# Nanobody contacts with a bacterial Xre/MbcA/ParS-like antitoxin domain

The starting design is a 117-residue nanobody (VHH) set against a bacterial antitoxin Xre/MbcA/ParS-like toxin-binding domain-containing protein. Structures and outcomes are all computed, so each change in binding is a prediction rather than a measurement. Residues are numbered sequentially along each chain, not by an antibody scheme.

Target sequence: MSKDKHPTLQFEKEAHVATSAFFNIVNAWNVKLEDQLILLGLHSTSVIDNMKAGKVTNLSDDTLNRISYIIRIYKALGILFSVKDQAHAWPRKPNAHFNNESALKYMLKGNVTHLSDVCRYLNSQYF

Starting nanobody: QVQLVESGGGLVQPGGSLRLSCAASRSSSGIVRMGWYRQAPGKERESVASHSRGPLISYADSVKGRFTISRDNAKNTVYLQMNSLKPEDTAVYYCTTKELWDDEDSWGQGTQVTVSS

This is the structural model for those sequences.
Amino acid sequence: MSKDKHPTLQFEKEAHVATSAFFNIVNAWNVKLEDQLILLGLHSTSVIDNMKAGKVTNLSDDTLNRISYIIRIYKALGILFSVKDQAHAWPRKPNAHFNNESALKYMLKGNVTHLSDVCRYLNSQYF
Amino acid sequence: QVQLVESGGGLVQPGGSLRLSCAASRSSSGIVRMGWYRQAPGKERESVASHSRGPLISYADSVKGRFTISRDNAKNTVYLQMNSLKPEDTAVYYCTTKELWDDEDSWGQGTQVTVSS
């Protein structure tokens, strides 16, 4: 086993909090399991099962980065919309910026840059 | 702190209309979201509508199709056009603003809207 097997207690706490937040978010957005895999950059539901069981020390940097973008998108929606149900519904609404497709459909193209693009779009609405 | 000046409340018959307005003072960090909450007697405050600095708008289900929010960024002013008013819309309406890095919204004094025959 490599030296990477010794994450700090702080890292584990942060990874657990982040993965728990991710699952709450995709539940609020009604994202089905196969699409959750796409958002996470994963190919097997066994990794999702492990995440839900608290086994978060082996998540790749790519998956952790993707989770970070999803959390930032959710937070931005809460800032931009005061009506919670509308914030939760937004990812499925057609949007001219995404060629009249939804932001969720755009994110499901599967590259982490699709997630960062949605995050940048929402942040641009602050100013 | 952002200071808010509300106007436009009053007494109106069912089916009538009112237009609320709220002007916000200049903000050094910018106002990300402006909107309206309401509180009826004996009830908790509820969000009615919000408008980002850009095109992002939200409405409570109970007012969708009847109320229209609009925002004039040059004047830091938000408006709420309330049509087809019902007695259930009777409440104190509060203007709110959100600055990006503040944890709490700023709130106006509130303006009474009464819908009664």

The nanobody covers a target loop, Phe81 to Val83, with its flanking helices and the end of the chain, Gln125 to Phe127. Binder Ser47 and Ser50 hydrogen-bond to target Ser82, and binder Tyr37 rests against it. In CDR1, Arg33 bonds to the backbone of target Ile79, while Val32 lies on target Tyr126. CDR2 runs from target Gln86 across to Phe127, and Leu100 of CDR3 meets target Ile79 and Tyr126. Every swap below is in the binder.

## The Ser82 loop and the CDR2 face

The first design is p.Arg33Leu + p.Ser52Tyr. Besides its backbone bond, Arg33 packs against target Phe81 and Ser82, whereas Ser52 only grazes target Leu80. Predicted binding is much weaker than at the start, and no reliable pose emerges. Leucine cannot supply arginine's hydrogen bond and tyrosine may crowd the loop, but the two effects cannot be separated.

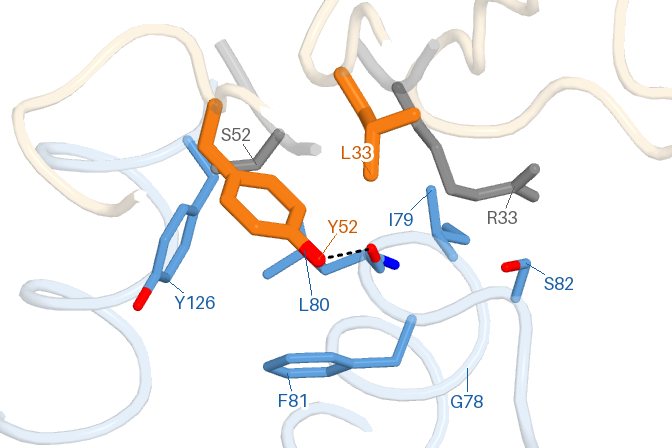
The p.Arg33Leu + p.Ser52Tyr swaps beside target Gly78 to Ser82 and Tyr126, with old side chains gray, new ones orange and target residues blue. Only one of the repeated predictions is pictured each time, with dashes for its possible hydrogen bonds; the description keeps to bonds found in a majority of the models.

Next comes p.Ser50Met + p.Arg53Leu + p.Gly54Tyr. Ser50 bonds to both the side chain and the backbone of target Ser82, Arg53 lies against target Phe127, and Gly54 brushes target Gln125. Predicted affinity falls sharply. The complex is too uncertain for its contacts to be read, although losing the Ser50 hydroxyl is a plausible contributor.

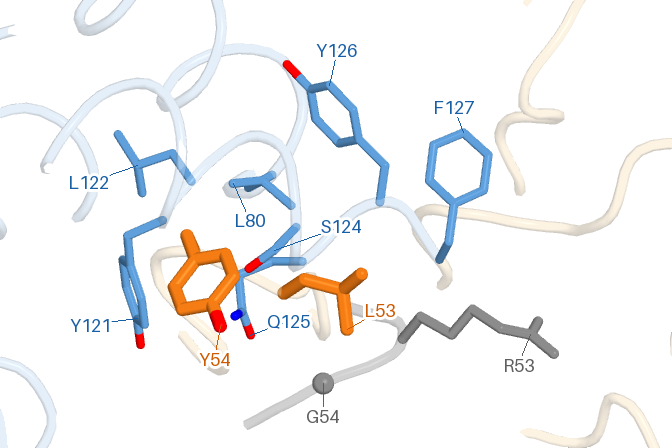
The p.Arg53Leu and p.Gly54Tyr swaps near target Leu80 and Ser124 to Phe127, with the variant overlaid on the earlier pose.

The design p.Gly54Leu + p.Leu56Asn + p.Tyr59Ser also stays within CDR2. Leu56 sits against target Leu80, Phe81 and Gln125. Gly54 is at the margin near Gln125, as is Tyr59 near target Val83 and Gln86. This variant underperforms in silico and has no dependable pose. A polar asparagine probably suits the largely hydrophobic surroundings of position 56 poorly, though the other swaps may contribute.

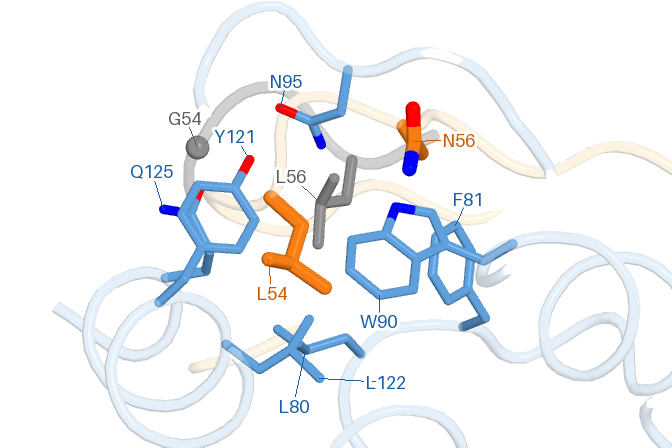
The p.Leu56Asn and p.Gly54Leu swaps near target Leu80, Phe81, Trp90, Leu122 and Gln125, superimposed on the earlier pose.

## The target's chain end and the Leu80–Phe81 patch

In p.Gly54Arg + p.Glu99Val + p.Trp101Asp, the glycine beside target Gln125 changes along with two CDR3 residues that have no lasting target contact. The modelled interface improves greatly, and this design replaces the start as the running best.

Arg54 packs against target Gln125 and Phe127 and hydrogen-bonds to the Phe127 backbone. Val99 and Asp101 still make no steady contact, but nearby binder Lys98 now meets target Ile79. Arginine's long reach and hydrogen-bond donors offer a likely explanation, although an indirect effect of the CDR3 swaps is also possible.

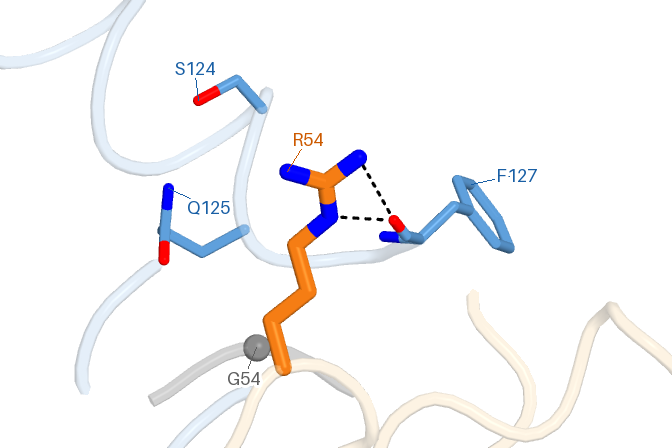
The p.Gly54Arg swap beside target Ser124, Gln125 and Phe127.

The following design is p.Gly30Phe + p.Arg54Leu + p.Ser58His. Gly30 skims target Phe127, and Arg54 holds the contacts just described. Ser58 fits against target Phe81, Val83 and Gln86, bonding to the Val83 backbone. Together the swaps are expected to reduce affinity substantially, and the binder's placement becomes uncertain. Leucine gives up the side-chain bond to Phe127, and histidine may be too large for the serine's site.

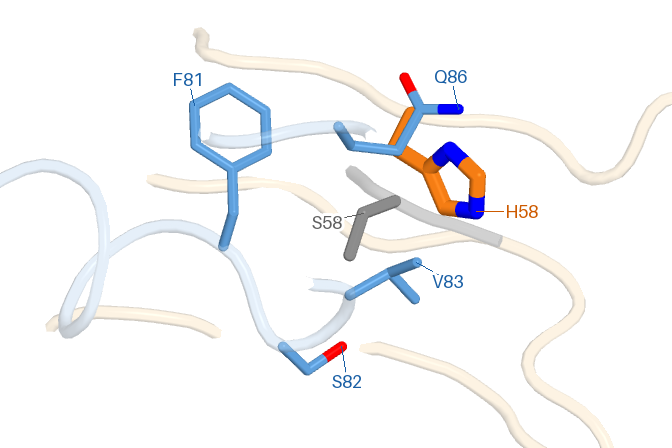
The p.Ser58His swap next to target Phe81, Ser82, Val83 and Gln86.

The single swap p.Leu56Phe alters the residue lying on target Leu80, Phe81 and Gln125. Predicted binding is stronger, and Phe56 is carried into the running best.

The ring keeps leucine's partners and also reaches target Trp90 and Leu122, which suggests that it fills this hydrophobic patch more completely. Binder Ser52 gains packing and a backbone hydrogen bond at target Leu80, while Arg54 loses its hold on Phe127.

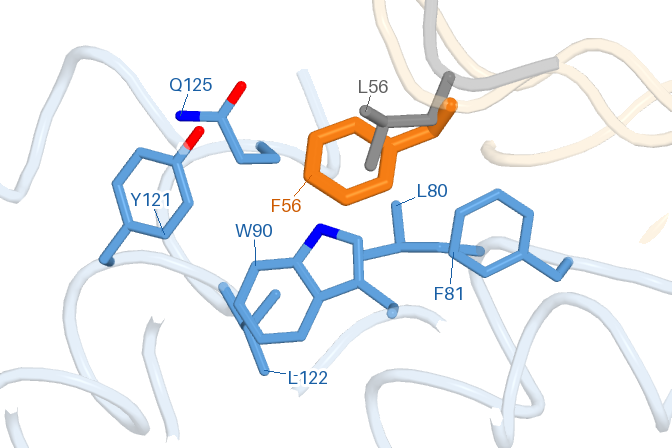
The p.Leu56Phe swap among target Leu80, Phe81, Trp90, Tyr121, Leu122 and Gln125.

## CDR2 along Ser82, Val83 and Gln86

The design p.Ile31Val + p.Ser50Leu + p.Tyr59Leu changes the serine bonded to target Ser82 and two peripheral residues, Ile31 near target Phe127 and Tyr59 near Val83 and Gln86. The modelled interface deteriorates badly, leaving no trustworthy pose. Like methionine earlier, leucine at position 50 adds bulk and removes a hydroxyl. Both results fit a need for a small polar residue, but neither isolates it.

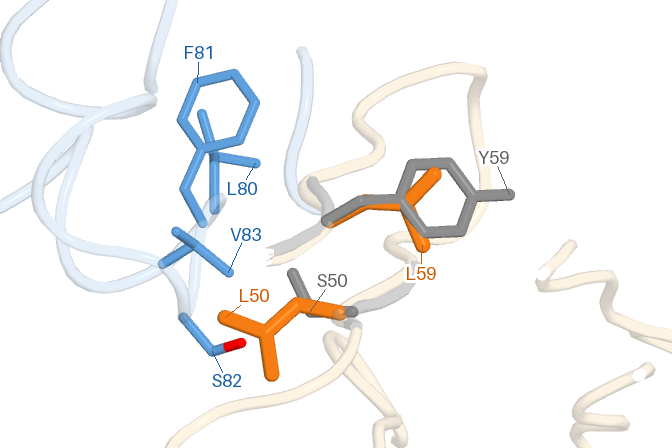
The p.Ser50Leu and p.Tyr59Leu swaps with target Leu80 to Val83, the variant placed on the earlier pose.

Next is p.Arg54Tyr + p.Phe56Ile + p.Tyr59Thr. In the running best, Arg54 only brushes target Gln125, Phe56 spans the patch from Leu80 to Trp90 and Leu122, and Tyr59 remains peripheral. The combination underperforms in silico by a wide margin. No well-defined complex is available, but the shorter, branched isoleucine probably cannot cover the surface that the ring does.

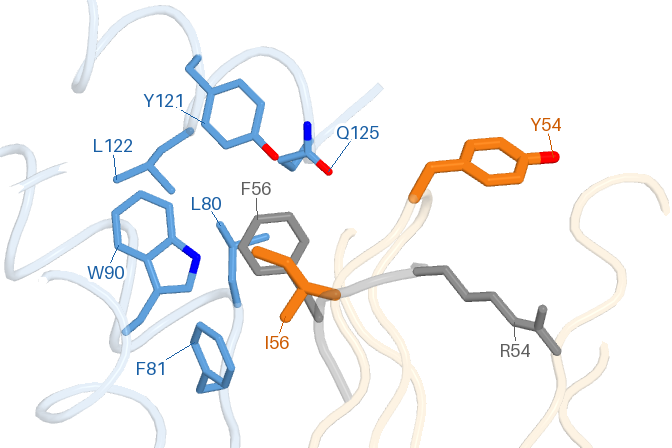
The p.Phe56Ile and p.Arg54Tyr swaps near target Leu80, Phe81, Trp90, Leu122 and Gln125.

With p.Ser58Met + p.Tyr59Thr, both swaps face target Val83 and Gln86. Ser58 bonds to the Val83 backbone and also touches Phe81, while Tyr59 makes only glancing contact. Predicted affinity falls steeply.

Met58 still meets Phe81 and Gln86 but loses both the packing and the bond at Val83, and Thr59 has no consistent contact. Binder Ser47 stops packing against target Ser82 and Val83, and Arg33 loses a bond it had formed to the backbone of target Gly78. Binder Tyr37 gains a bond to the Ser82 backbone. These scattered changes suggest that the longer methionine shifts how the loop is seated, though threonine may share responsibility.

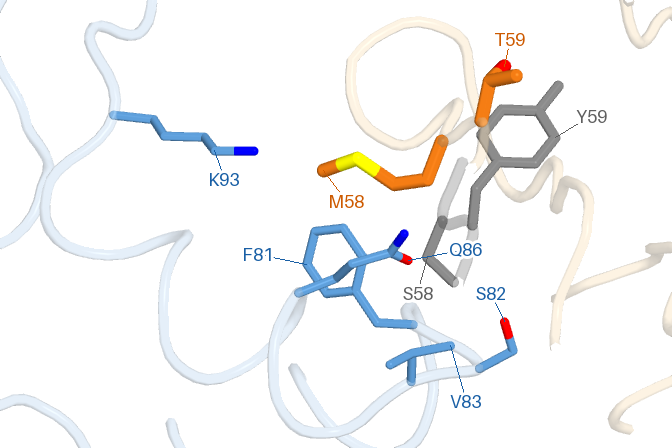
The p.Ser58Met + p.Tyr59Thr swaps beside target Phe81, Ser82, Val83 and Gln86.

The design p.Tyr59Val + p.Val99Glu replaces that same peripheral tyrosine and returns position 99, which has no stable target contact, to its starting glutamate. The pair is expected to enhance affinity, and both swaps join the running best.

Val59 barely reaches target Val83 and Gln86, and Glu99 stays clear of the target, so their own contacts do not explain the gain. Elsewhere, Arg54 again packs against Gln125 and Phe127 and bonds to the Phe127 backbone, while Ser52 gives up its bond and packing at Leu80. A small shift in the pose may be involved.

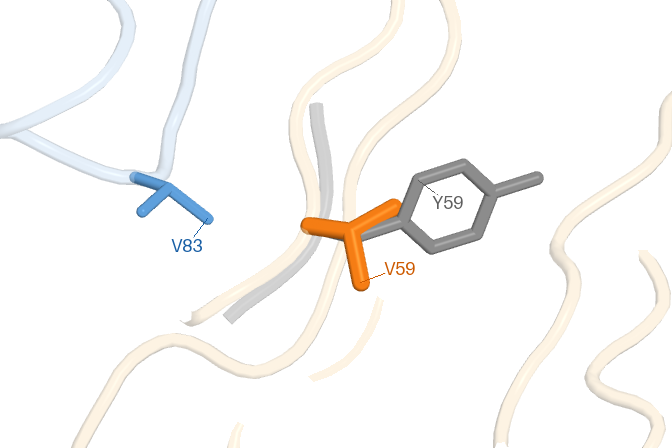
The p.Tyr59Val swap near target Val83.

## CDR1 and CDR3 over Ile79, Tyr126 and Phe127

In p.Ser29Asn + p.Arg33His + p.Leu100Phe, Ser29 starts at the fringe of target Phe127. Arg33 bonds to the backbones of target Gly78 and Ile79 and packs against Phe81 and Ser82. Leu100 lies on target Ile79, Tyr126 and Phe127. Predicted binding is far weaker, with no convincing pose. Histidine, like leucine before it, probably cannot reproduce arginine's reach to the backbone, and Phe100 may also be too bulky.

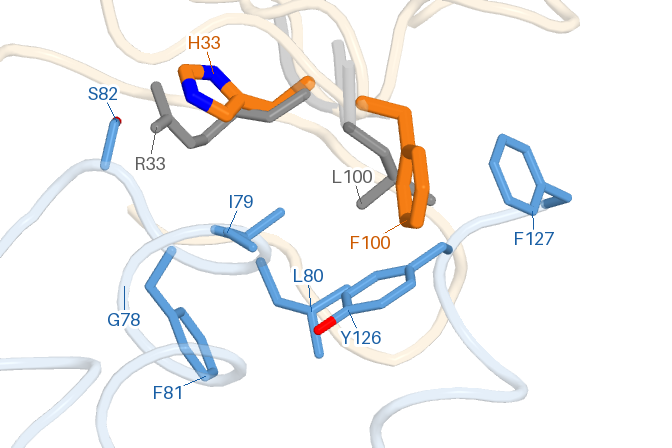
The p.Arg33His and p.Leu100Phe swaps near target Gly78 to Ser82, Tyr126 and Phe127.

The pair p.Val32Phe + p.Leu100Ile changes two residues that share the same target partners: Ile79, Tyr126 and Phe127. The modelled interface deteriorates severely and the pose is unresolved. Both replacements are hydrophobic, so shape is the likelier cause, whether through the larger ring at 32, the altered branching at 100, or both.

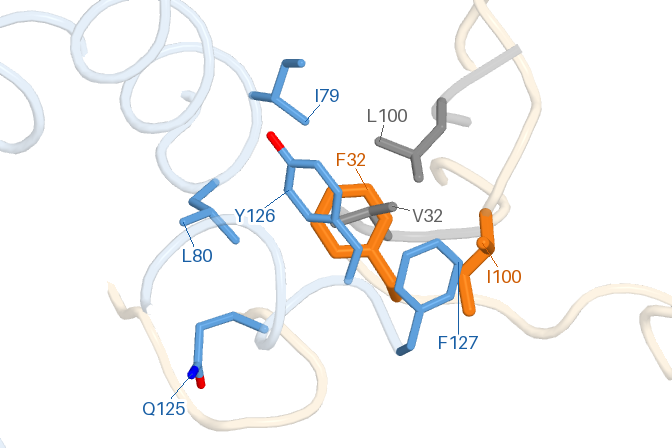
The p.Val32Phe + p.Leu100Ile swaps beside target Ile79, Leu80, Gln125, Tyr126 and Phe127.

## The surface around Leu80, Trp90 and Leu122

The design p.Ile31Phe + p.Ser52Tyr + p.Phe56Leu combines three sites. Ile31 and Ser52 lightly touch target Phe127 and Leu80, respectively, and Phe56 covers target Leu80, Phe81, Trp90, Leu122 and Gln125. Predicted affinity falls a long way, and no firm pose is found. Tyr52 again accompanies a large loss, perhaps through crowding, but it is never tested alone.

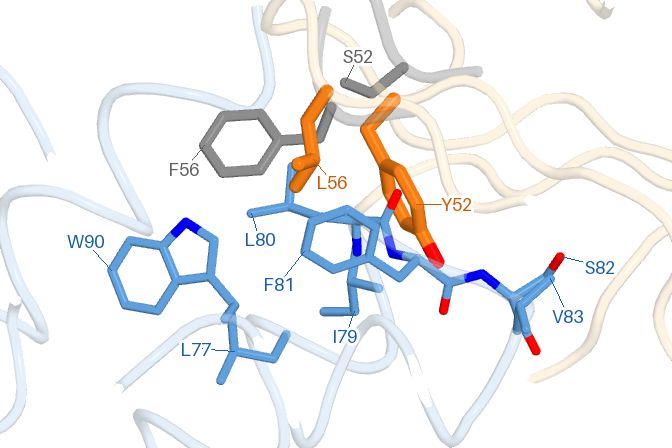
The p.Phe56Leu and p.Ser52Tyr swaps near target Ile79 to Val83 and Trp90, with the variant laid over the earlier pose.

On its own, p.Phe56Leu exchanges the ring on that patch for the starting leucine. This is expected to reduce affinity greatly. Leu56 retains target Leu80, Phe81 and Gln125 but no longer reaches Trp90 or Leu122. Because nothing else is swapped, the loss belongs to position 56 and most likely reflects that missing coverage.

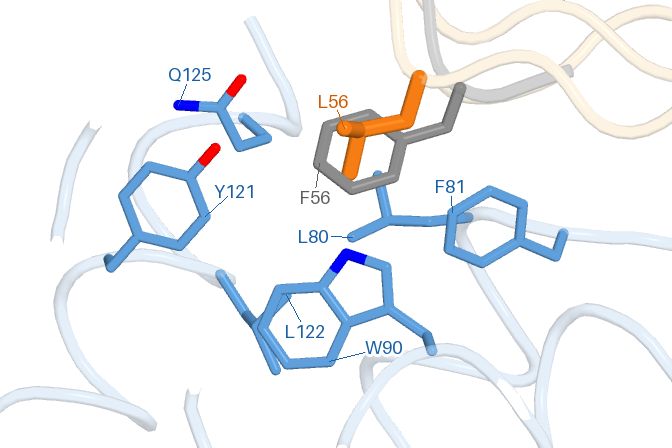
The p.Phe56Leu swap among target Leu80, Phe81, Trp90, Tyr121, Leu122 and Gln125.

The design p.Phe56Leu + p.Ile57Thr + p.Val59Tyr joins the same swap to changes at two marginal residues. Ile57 grazes target Phe81 and Gln86, and Val59 grazes Val83 and Gln86. Predicted binding is much weaker than for the running best. Leu56 again misses Trp90 and Leu122, and Thr57 only brushes Phe81. Tyr59 forms a backbone hydrogen bond to Gln86, which apparently does not make up for the lost ring.

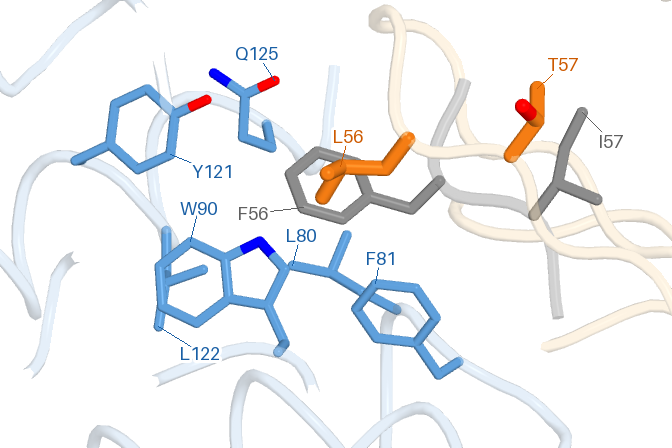
The p.Phe56Leu and p.Ile57Thr swaps near target Leu80, Phe81, Trp90, Leu122 and Gln125.

## The resulting interface

The best design overall is the one produced by p.Tyr59Val + p.Val99Glu. Relative to the start it carries p.Gly54Arg + p.Leu56Phe + p.Tyr59Val + p.Trp101Asp. Its predicted binding is far stronger, and its interface is modelled with confidence.

Final nanobody: QVQLVESGGGLVQPGGSLRLSCAASRSSSGIVRMGWYRQAPGKERESVASHSRRPFISVADSVKGRFTISRDNAKNTVYLQMNSLKPEDTAVYYCTTKELDDDEDSWGQGTQVTVSS

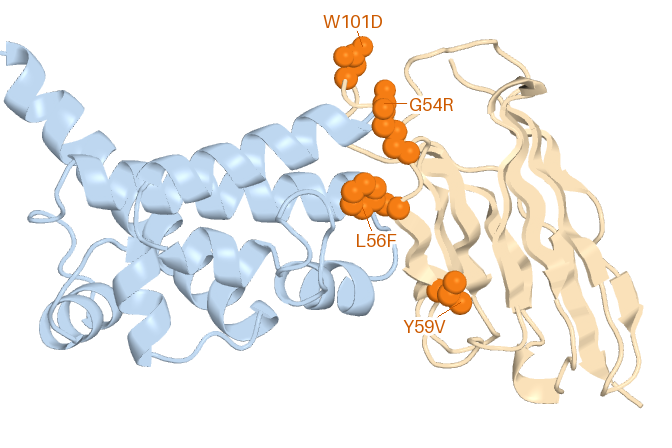
The whole final complex, with the target pale blue, the binder pale orange and the side chains that differ from the start shown as orange spheres.

The predictions most clearly favor phenylalanine at binder position 56, where it extends across target Leu80 and Phe81 to Trp90 and Leu122. With less direct support, they favor Arg54 at target Gln125 and Phe127, and Arg33 bonding to the Gly78 and Ile79 backbones. Around target Ser82 and Val83, they favor small hydrogen-bonding side chains, supplied by binder Ser50, Ser58 and the untested Ser47. Target Ile79, Tyr126 and Phe127 appear to suit the compact aliphatic pair of binder Val32 and Leu100. Binder Val59 and Asp101 are retained without a clear role in contact.

The predictions argue against returning position 56 to leucine. They also disfavor bulky residues at 50, 52 and 58, shorter replacements for either arginine, and reshaping the pair at 32 and 100, although these warnings rest on designs with several simultaneous swaps.